The starting design is an antibody Fv whose two chains sit against a mostly helical patch of the target, a BLUF protein (sensor of blue light using FAD) from Sphingomonas. All structures and outcomes here are computed, and none comes from a binding measurement.

Target: MLRRIIYISKSRMGPDPSGIAAIVSSSISRNAKTDVTGMLWADGHHFAQVLEGDPSAVEQTMGRIRTDLRHADIEVLFDRQVSSRQFGQWSMRRAADDEESARGSAFIIGFALNIPTAPAQRLYQIVLASDEQGK

Starting design: VH: EVQLVESGGDLVKPGGSLKLSCAASRFDVEDFIMSWVRQTPDKRLEWVATIRADSDKGYYPDSVKGRFTISRDNAKNTLYLQMSSLRSEDTAMYYCARQQIVYLKYWGQGTSVTVSS VL: DVVMTQTPLSLPVSLGDQASISCRSSQSLLYSNGINLLHWYLQKPGQSPKVLMYKASNRASGVSDRFSGSGSGTDFTLKISRVEAEDLGVYFCSQTDGYTMTFGAGTKLELK

In silico complex, binder last:
Amino acid sequence: MLRRIIYISKSRMGPDPSGIAAIVSSSISRNAKTDVTGMLWADGHHFAQVLEGDPSAVEQTMGRIRTDLRHADIEVLFDRQVSSRQFGQWSMRRAADDEESARGSAFIIGFALNIPTAPAQRLYQIVLASDEQGK
Amino acid sequence: EVQLVESGGDLVKPGGSLKLSCAASRFDVEDFIMSWVRQTPDKRLEWVATIRADSDKGYYPDSVKGRFTISRDNAKNTLYLQMSSLRSEDTAMYYCARQQIVYLKYWGQGTSVTVSS
Amino acid sequence: DVVMTQTPLSLPVSLGDQASISCRSSQSLLYSNGINLLHWYLQKPGQSPKVLMYKASNRASGVSDRFSGSGSGTDFTLKISRVEAEDLGVYFCSQTDGYTMTFGAGTKLELK
């Protein structure tokens, strides 16, 4: 029995990429202990994140996320029981324009474009901007 | 290495039907946004179909809507383009491609379709 | 229905020349987050198209730094600082809107 949450938020961090790397590193360590998996998209102004795992582990993780001062204005777009993982390969991965991220980004794009709401459009825009390779 | 191989191109008469195939390697077609793009004899590129990663819903330009259907068979890891009511302006090289977020990163070699009386 | 207009349609060059190709869209390709959904493809003779640039100014993996892309909104430019033989072919600009896309007519880069 698995739970998936997808949310967006406003970043309170500057454009410094080292801060995002620290978020990912601490998420990897913590999530590995509780078998929580997911992916993070960041466009410099917003975050988007998916979390999957045991419902109680995901709830604990969301509790920490809600109180994290590095972002604000959390908006949950999906919170349901699911039968299988879509992001099971990583305790956490920051998405990029690479093969390892491509499947996860395609899933989130499909989710976002299927829902005619302003938060879903914002999710789509965050994913579009998060893979600034080559700069 | 990701690979896409198209097949099924042929010579058909106007009004006829044809089904193109695209065999995929090293990734699952069900997980990605997949497209068909054609190149007409004047070398112009025209998008003709896209299928979503999370459903079987297809998207089409007006020039082919109602005549072409994109689909896939996940067990065979194969993308399809069913073409009907073919017209001379459908003559082209047909490529399948895998979308990387917003651009087409992997393309097949193409399969040639000629619609002529 | 987004129309993409490329100029010139044919660009004769000598090896070592600088080359510049223009692409104009009928609608703004600029998203509210500052991203332009404009891409460039190169089709070399006898090959399928291959992505060269994406989101206006990002070089695809393995693309030489002799290529640069610029522009925003409706007007975009691809530049080649020094043309080499492997750059010859047809260049297409393209826009994407979710699941749909349109292409320019192409610019053939060829030797004089």

Numbering is sequential along each chain. The heavy chain covers the target from Asp97 to Asn114, making salt bridges to Glu99 and Arg103 and packing on Ala102, Ala106 and Gly110. The light chain mainly meets the target's helical stretch from Tyr124 to Glu132, surrounding Leu128 and hydrogen bonding to Gln125. Each trial is compared with the current lead, initially this design.

Trial 1. What does light-chain I35F + Y54K do?

Prediction: The effect is about neutral, and the lead stays. Light-chain Phe35, in CDR-L1, packs on the target's Ala129 as isoleucine does. At light-chain framework position 54, lysine turns a hydrogen bond with the target's Asp97 into a salt bridge. Charge pairing need not pay more than the bond it replaces, perhaps because both charges must shed water.

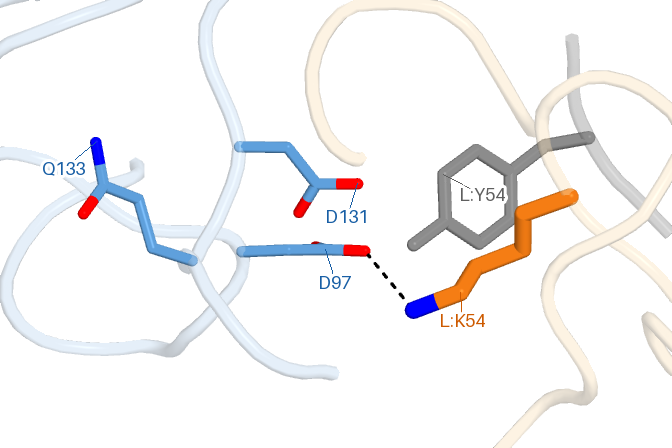
Light-chain Y54K near target Asp97, Asp131 and Gln133, with the old side chain gray, the new one orange and target residues blue. These views use one predicted model apiece and draw its polar contacts as dashes; the description keeps to bonds found in a majority of the models.

Trial 2. How does light-chain I35Y + N58W fare?

Prediction: The calculation shows no clear preference, so neither substitution is kept. Light-chain Tyr35 retains the contact with the target's Ala129. In CDR-L2, light-chain Asn58 only grazes the target's Glu132, whereas tryptophan rests on Glu132 and Lys135. Covering such flexible, charged side chains may be worth little, and heavy-chain Tyr103 also loses its packing on the target's Asp97.

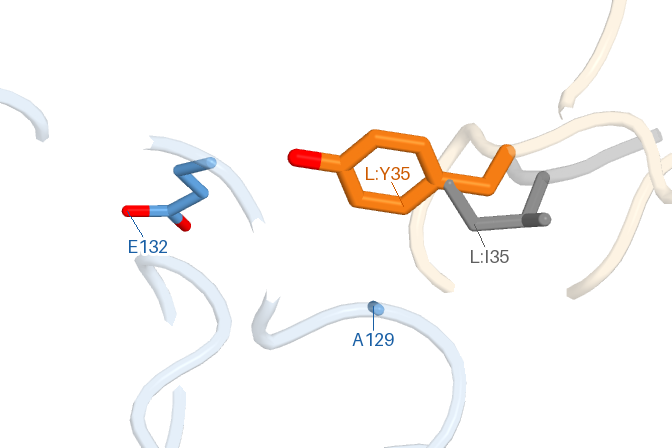
Light-chain I35Y beside target Ala129 and Glu132.

Trial 3. What follows from light-chain I35L + Y99F?

Prediction: The pair is predicted to stabilize the complex and becomes the current lead. Light-chain Leu35 reaches the target's Leu128 and Glu132 as well as Ala129. In CDR-L3, light-chain Phe99 adds the target's Gly110 to the existing Leu113 contact. Heavy-chain Asp54 also gains packing on the target's Phe107 and a hydrogen bond to the Phe111 backbone. Closer nonpolar fit plausibly outweighs the hydrogen bonds that heavy-chain Gln100 and Tyr103 lose to the target's Asp97, though neither substitution can be credited alone.

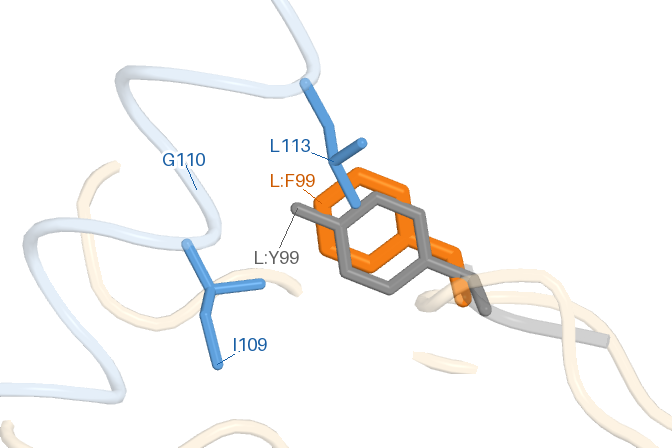
Light-chain Y99F with target Ile109, Gly110 and Leu113.

Trial 4. What happens with heavy-chain D54E + light-chain N33Q?

Prediction: The pair is strongly disfavored by the calculation, which finds no reliable binding arrangement. In the unchanged lead, heavy-chain Asp54 of CDR-H2 fits against the target's Phe107, Gly110 and Phe111, while light-chain Asn33 bonds to the backbone of the target's Gln125. Each substitution keeps the functional group but adds a methylene, which could overshoot a closely spaced backbone partner.

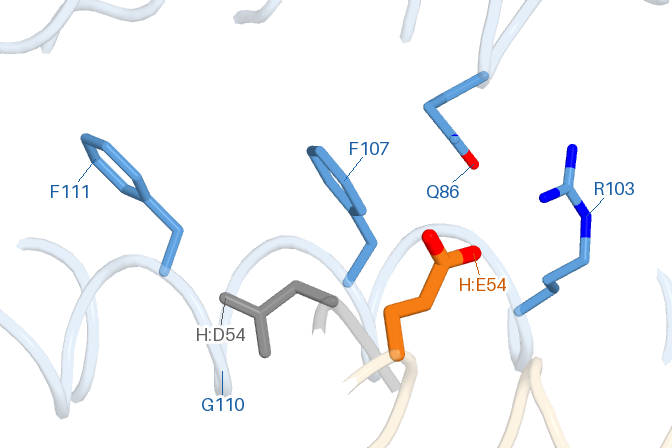
Heavy-chain D54E among target Arg103, Phe107, Gly110 and Phe111.

Trial 5. What is the effect of light-chain Y54H + K55Y?

Prediction: The predicted effect is strongly negative, and the pair is dropped. No dependable pose emerges, so only the original contacts can be described. Light-chain Tyr54 bonds to the target's Asp97. Light-chain Lys55, in CDR-L2, forms salt bridges with the target's Asp131 and Glu132 and bonds to the Leu128 backbone. Removing a positive charge from this acidic patch is a likely cost.

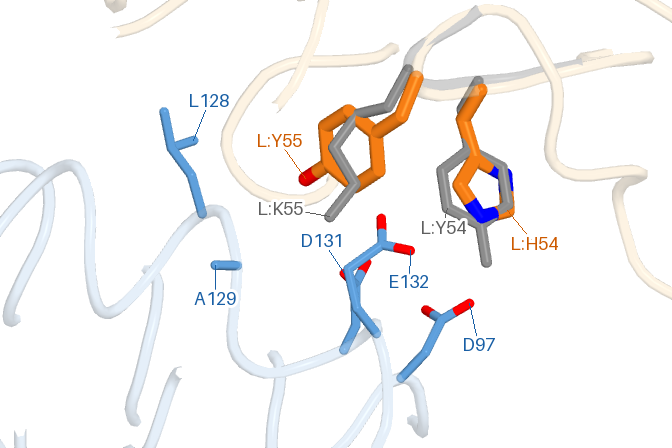
Light-chain K55Y + Y54H laid onto the earlier design's pose, with target Asp97, Leu128, Asp131 and Glu132.

Trial 6. Where does heavy-chain R52A + light-chain K55Y leave the design?

Prediction: This combination is predicted to diminish binding sharply and is set aside. Heavy-chain Arg52, in CDR-H2, bonds to the target's Asn114 and Gly110 backbone, while alanine makes no lasting contact. Light-chain Tyr55 packs on the target's Leu128 and Glu132 and bonds to Asp131, but cannot replace lysine's salt bridges. Both chains give up a polar anchor, and either loss could dominate.

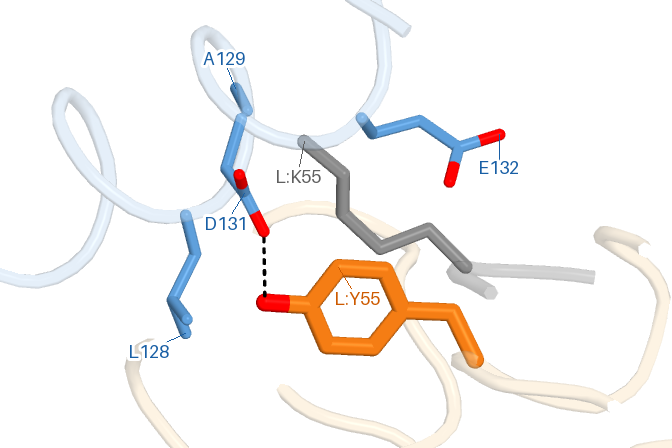
Light-chain K55Y facing target Leu128, Ala129, Asp131 and Glu132.

Trial 7. What does the calculation make of heavy-chain D54Y + Y106N?

Prediction: The substitutions are predicted to destabilize the complex greatly, leaving its pose uncertain, and the lead stands. Tyrosine may be too bulky where heavy-chain Asp54 approaches the target's Gly110. Asparagine is probably too short to preserve the bond from heavy-chain Tyr106, in CDR-H3, to the target's Glu99. Both replacements of heavy-chain Asp54 coincide with an unsettled pose, although neither is tested alone.

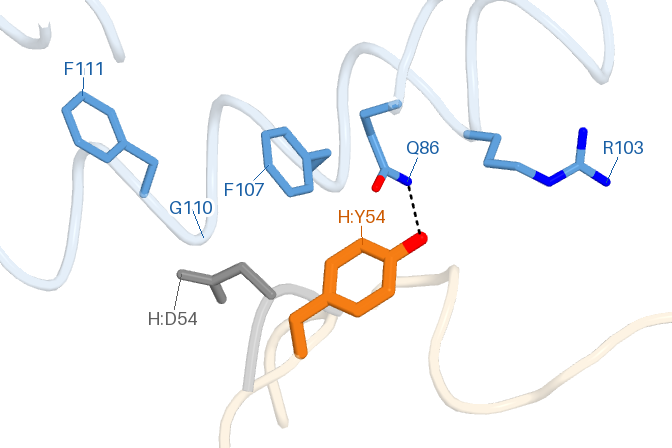
Heavy-chain D54Y near target Arg103, Phe107, Gly110 and Phe111.

Trial 8. How does heavy-chain Q100H + light-chain M101R compare?

Prediction: The calculation favors this pair, which becomes the current lead. Heavy-chain Gln100, in CDR-H3, only brushes the target's Asp97 to Glu99 and Ala102. Histidine bonds to Asp97 and packs on Ala102, suiting a spot that is both acidic and partly nonpolar. Light-chain position 101 has no persistent target contact as methionine or arginine, so histidine offers the more visible explanation, but an indirect contribution from arginine remains possible.

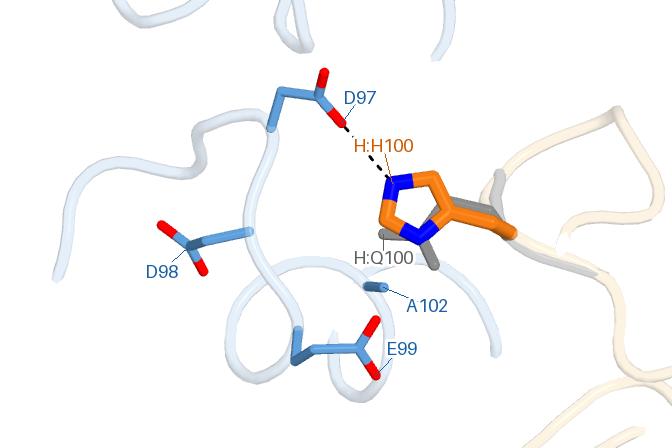
Heavy-chain Q100H with target Asp97, Asp98, Glu99 and Ala102.

Trial 9. What comes of heavy-chain D31E + H100D?

Prediction: A large negative effect is predicted, and neither substitution is retained. In CDR-H1, heavy-chain Glu31 keeps aspartate's packing on the target's Arg103 and forms a salt bridge with it. Heavy-chain Asp100 still touches the target's Ala102 but loses the Asp97 bond, and heavy-chain Lys105 and Tyr106 let go of the target's Glu99. The likely cause is repulsion from placing a carboxylate beside three consecutive acidic target residues.

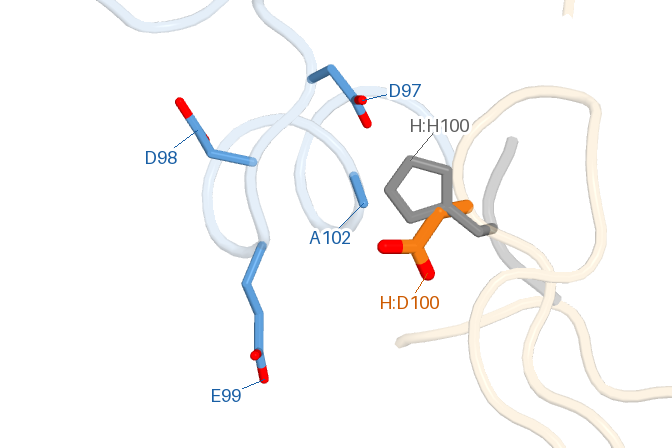
Heavy-chain H100D beside target Asp97, Asp98, Glu99 and Ala102.

Trial 10. What does heavy-chain V102I + light-chain N33H bring?

Prediction: The pair is predicted to diminish binding, so the lead holds. Heavy-chain Ile102 packs on the target's Tyr124 and Leu128 just as valine does. Light-chain His33 abandons asparagine's packing and hydrogen bonds at the target's Gln125 and engages His45 instead. That looks like a poor exchange, and heavy-chain Asp54 also slips off the target's Gly110.

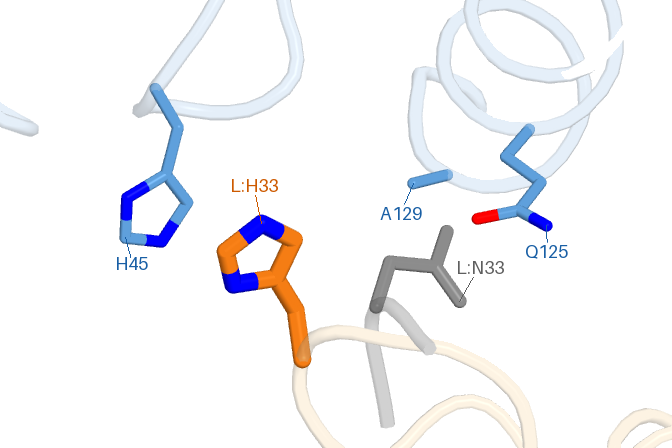
Light-chain N33H with target His45, Gln125 and Ala129.

Trial 11. How does the complex respond to heavy-chain I101V + light-chain Y31Q?

Prediction: Together they are predicted to boost binding, and both pass into the current lead. Heavy-chain position 101 makes only glancing contact before and after it is shortened. In CDR-L1, light-chain Tyr31 packs on the target's Tyr124 and Gln125, whereas glutamine bonds to Gln125 and packs on Leu128. Light-chain Asn33 gains a bond to the same Gln125 as light-chain Ser32 loses one. Better pairing of amides may explain the gain, though valine's share is unknown.

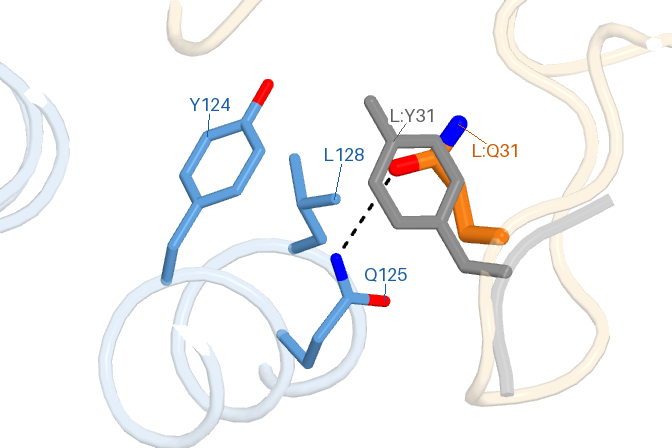
Light-chain Y31Q against target Tyr124, Gln125 and Leu128.

Trial 12. What results from heavy-chain A53L + light-chain N58L?

Prediction: The calculation strongly disfavors the pair, and it is discarded. Heavy-chain Leu53 extends alanine's contact with the target's Ala106 to Phe107. However, neighboring heavy-chain Arg52 loses its bond to the target's Gly110 and its packing on Asn114, and heavy-chain Ile33 leaves the target's Ile109. The larger side chain may wedge the surfaces apart. Light-chain Leu58 also forfeits the bond that asparagine now makes to the target's Glu132.

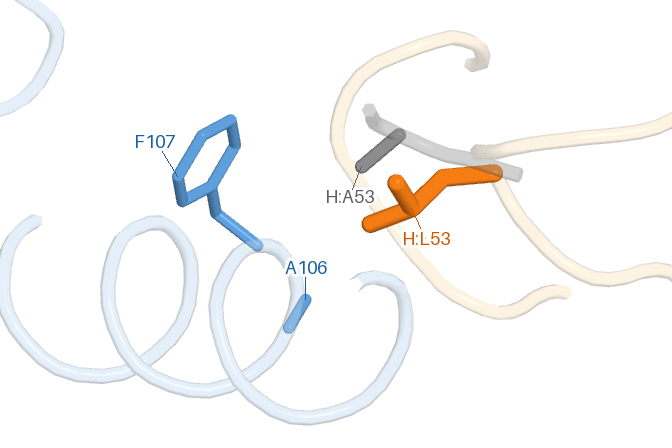
Heavy-chain A53L next to target Ala106 and Phe107.

Trial 13. What is the consequence of heavy-chain F32V + Y106S?

Prediction: These substitutions are predicted to destabilize the complex and are not kept. Heavy-chain Phe32, in CDR-H1, lies on the target's Ala102 and Arg103, while valine only skims the helix. Heavy-chain Ser106 loses tyrosine's packing and hydrogen bond with the target's Glu99. Both rings appear to supply reach that the smaller residues lack.

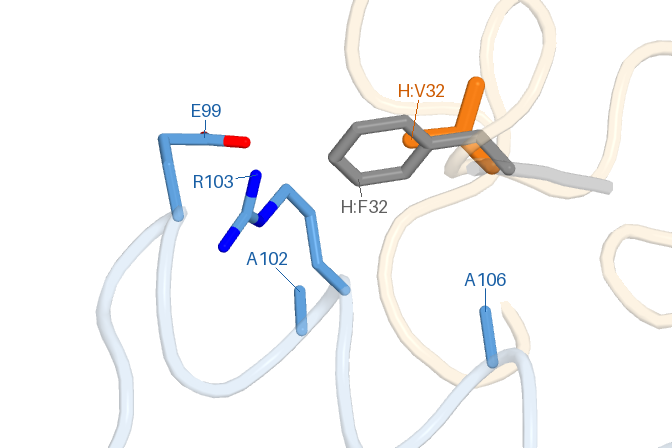
Heavy-chain F32V with target Glu99, Ala102, Arg103 and Ala106.

Trial 14. How does heavy-chain D31S + H100N turn out?

Prediction: The predicted effect is negative, leaving the lead in place. Heavy-chain Ser31 holds the target's Arg103 by a hydrogen bond instead of a salt bridge. Heavy-chain Asn100 has only faint contact with the target's Asp97 and Ala102, both of which histidine engages. The setback is smaller than with aspartate at this position, consistent with charge repulsion there, although the accompanying substitutions differ.

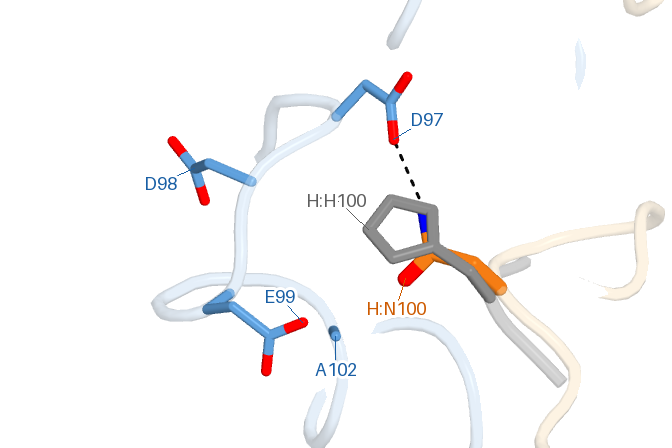
Heavy-chain H100N near target Asp97, Asp98, Glu99 and Ala102.

Trial 15. What happens with light-chain K55L + F99Y?

Prediction: Binding is predicted to diminish greatly, with no trustworthy pose, and the lead remains. Leucine cannot reproduce the salt bridges from light-chain Lys55 to the target's Asp131 and Glu132. Light-chain Tyr99 restores a hydroxyl beside the target's Gly110 and Leu113. Since the starting design docks with that tyrosine, losing the lysine is the likelier main cause.

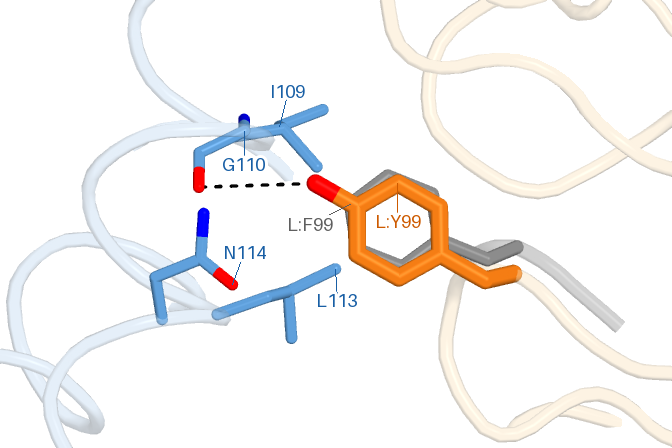
Light-chain F99Y beside target Ile109, Gly110, Leu113 and Asn114.

Trial 16. What does light-chain S32G + D97N do?

Prediction: The predicted effect is essentially neutral, and the lead is unchanged. Light-chain position 32 only grazes the target's Gln125 as either serine or glycine. Light-chain Asn97 loses aspartate's marginal contact with the target's Leu113 and Tyr124. Light-chain Gln31 and Asn33 each drop a hydrogen bond to the target's Gln125, and the contacts do not explain why this costs so little.

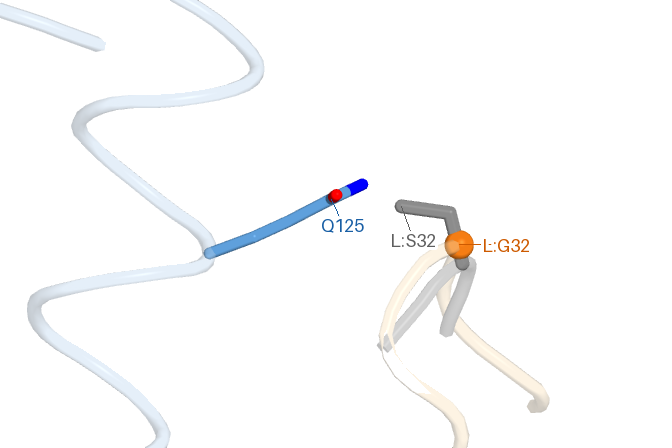
Light-chain S32G beside target Gln125.

The best design is the lead from trial 11, carrying heavy-chain Q100H + I101V and light-chain Y31Q + I35L + Y99F + M101R. The calculation favors it strongly over the start and places its interface with confidence.

Final design: VH: EVQLVESGGDLVKPGGSLKLSCAASRFDVEDFIMSWVRQTPDKRLEWVATIRADSDKGYYPDSVKGRFTISRDNAKNTLYLQMSSLRSEDTAMYYCARQHVVYLKYWGQGTSVTVSS VL: DVVMTQTPLSLPVSLGDQASISCRSSQSLLQSNGLNLLHWYLQKPGQSPKVLMYKASNRASGVSDRFSGSGSGTDFTLKISRVEAEDLGVYFCSQTDGFTRTFGAGTKLELK

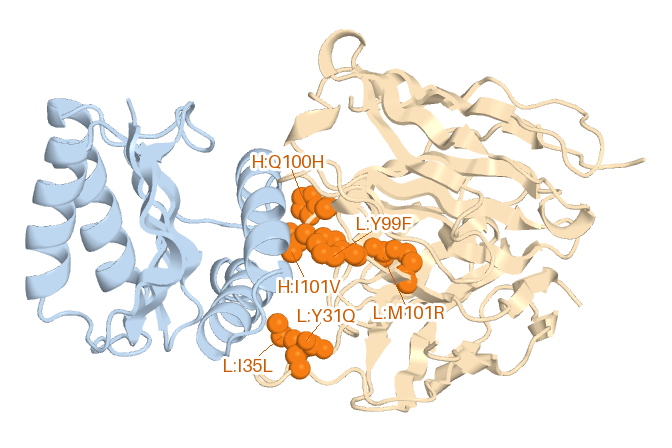
The whole final complex, with the target pale blue, the binder pale orange and side chains that differ from the start as orange spheres.

Against this target, the predictions favor positive charges and hydrogen bond donors opposite the acidic patches. Light-chain Lys55 meets the target's Asp131 and Glu132, heavy-chain His100 and light-chain Tyr54 meet its Asp97, and heavy-chain Arg98, Lys105 and Tyr106 gather around its Glu99. The target's Arg103 suits heavy-chain Asp31 and the ring of heavy-chain Phe32.

Along the helices, the predictions favor close fit: compact heavy-chain Ala53 and Asp54 against the target's Ala106 to Phe111, heavy-chain Arg52 reaching its Asn114, light-chain Phe99 on its Gly110 and Leu113, and light-chain Leu35 on its Leu128 and Ala129. Amides at light-chain 31 and 33 suit the target's Gln125.

Because every trial pairs two substitutions, these individual preferences are inferences. The predictions argue against removing the charge at light-chain 55, placing an acid at heavy-chain 100, enlarging heavy-chain 53 or 54 or light-chain 33, and shrinking heavy-chain 32, 52 or 106.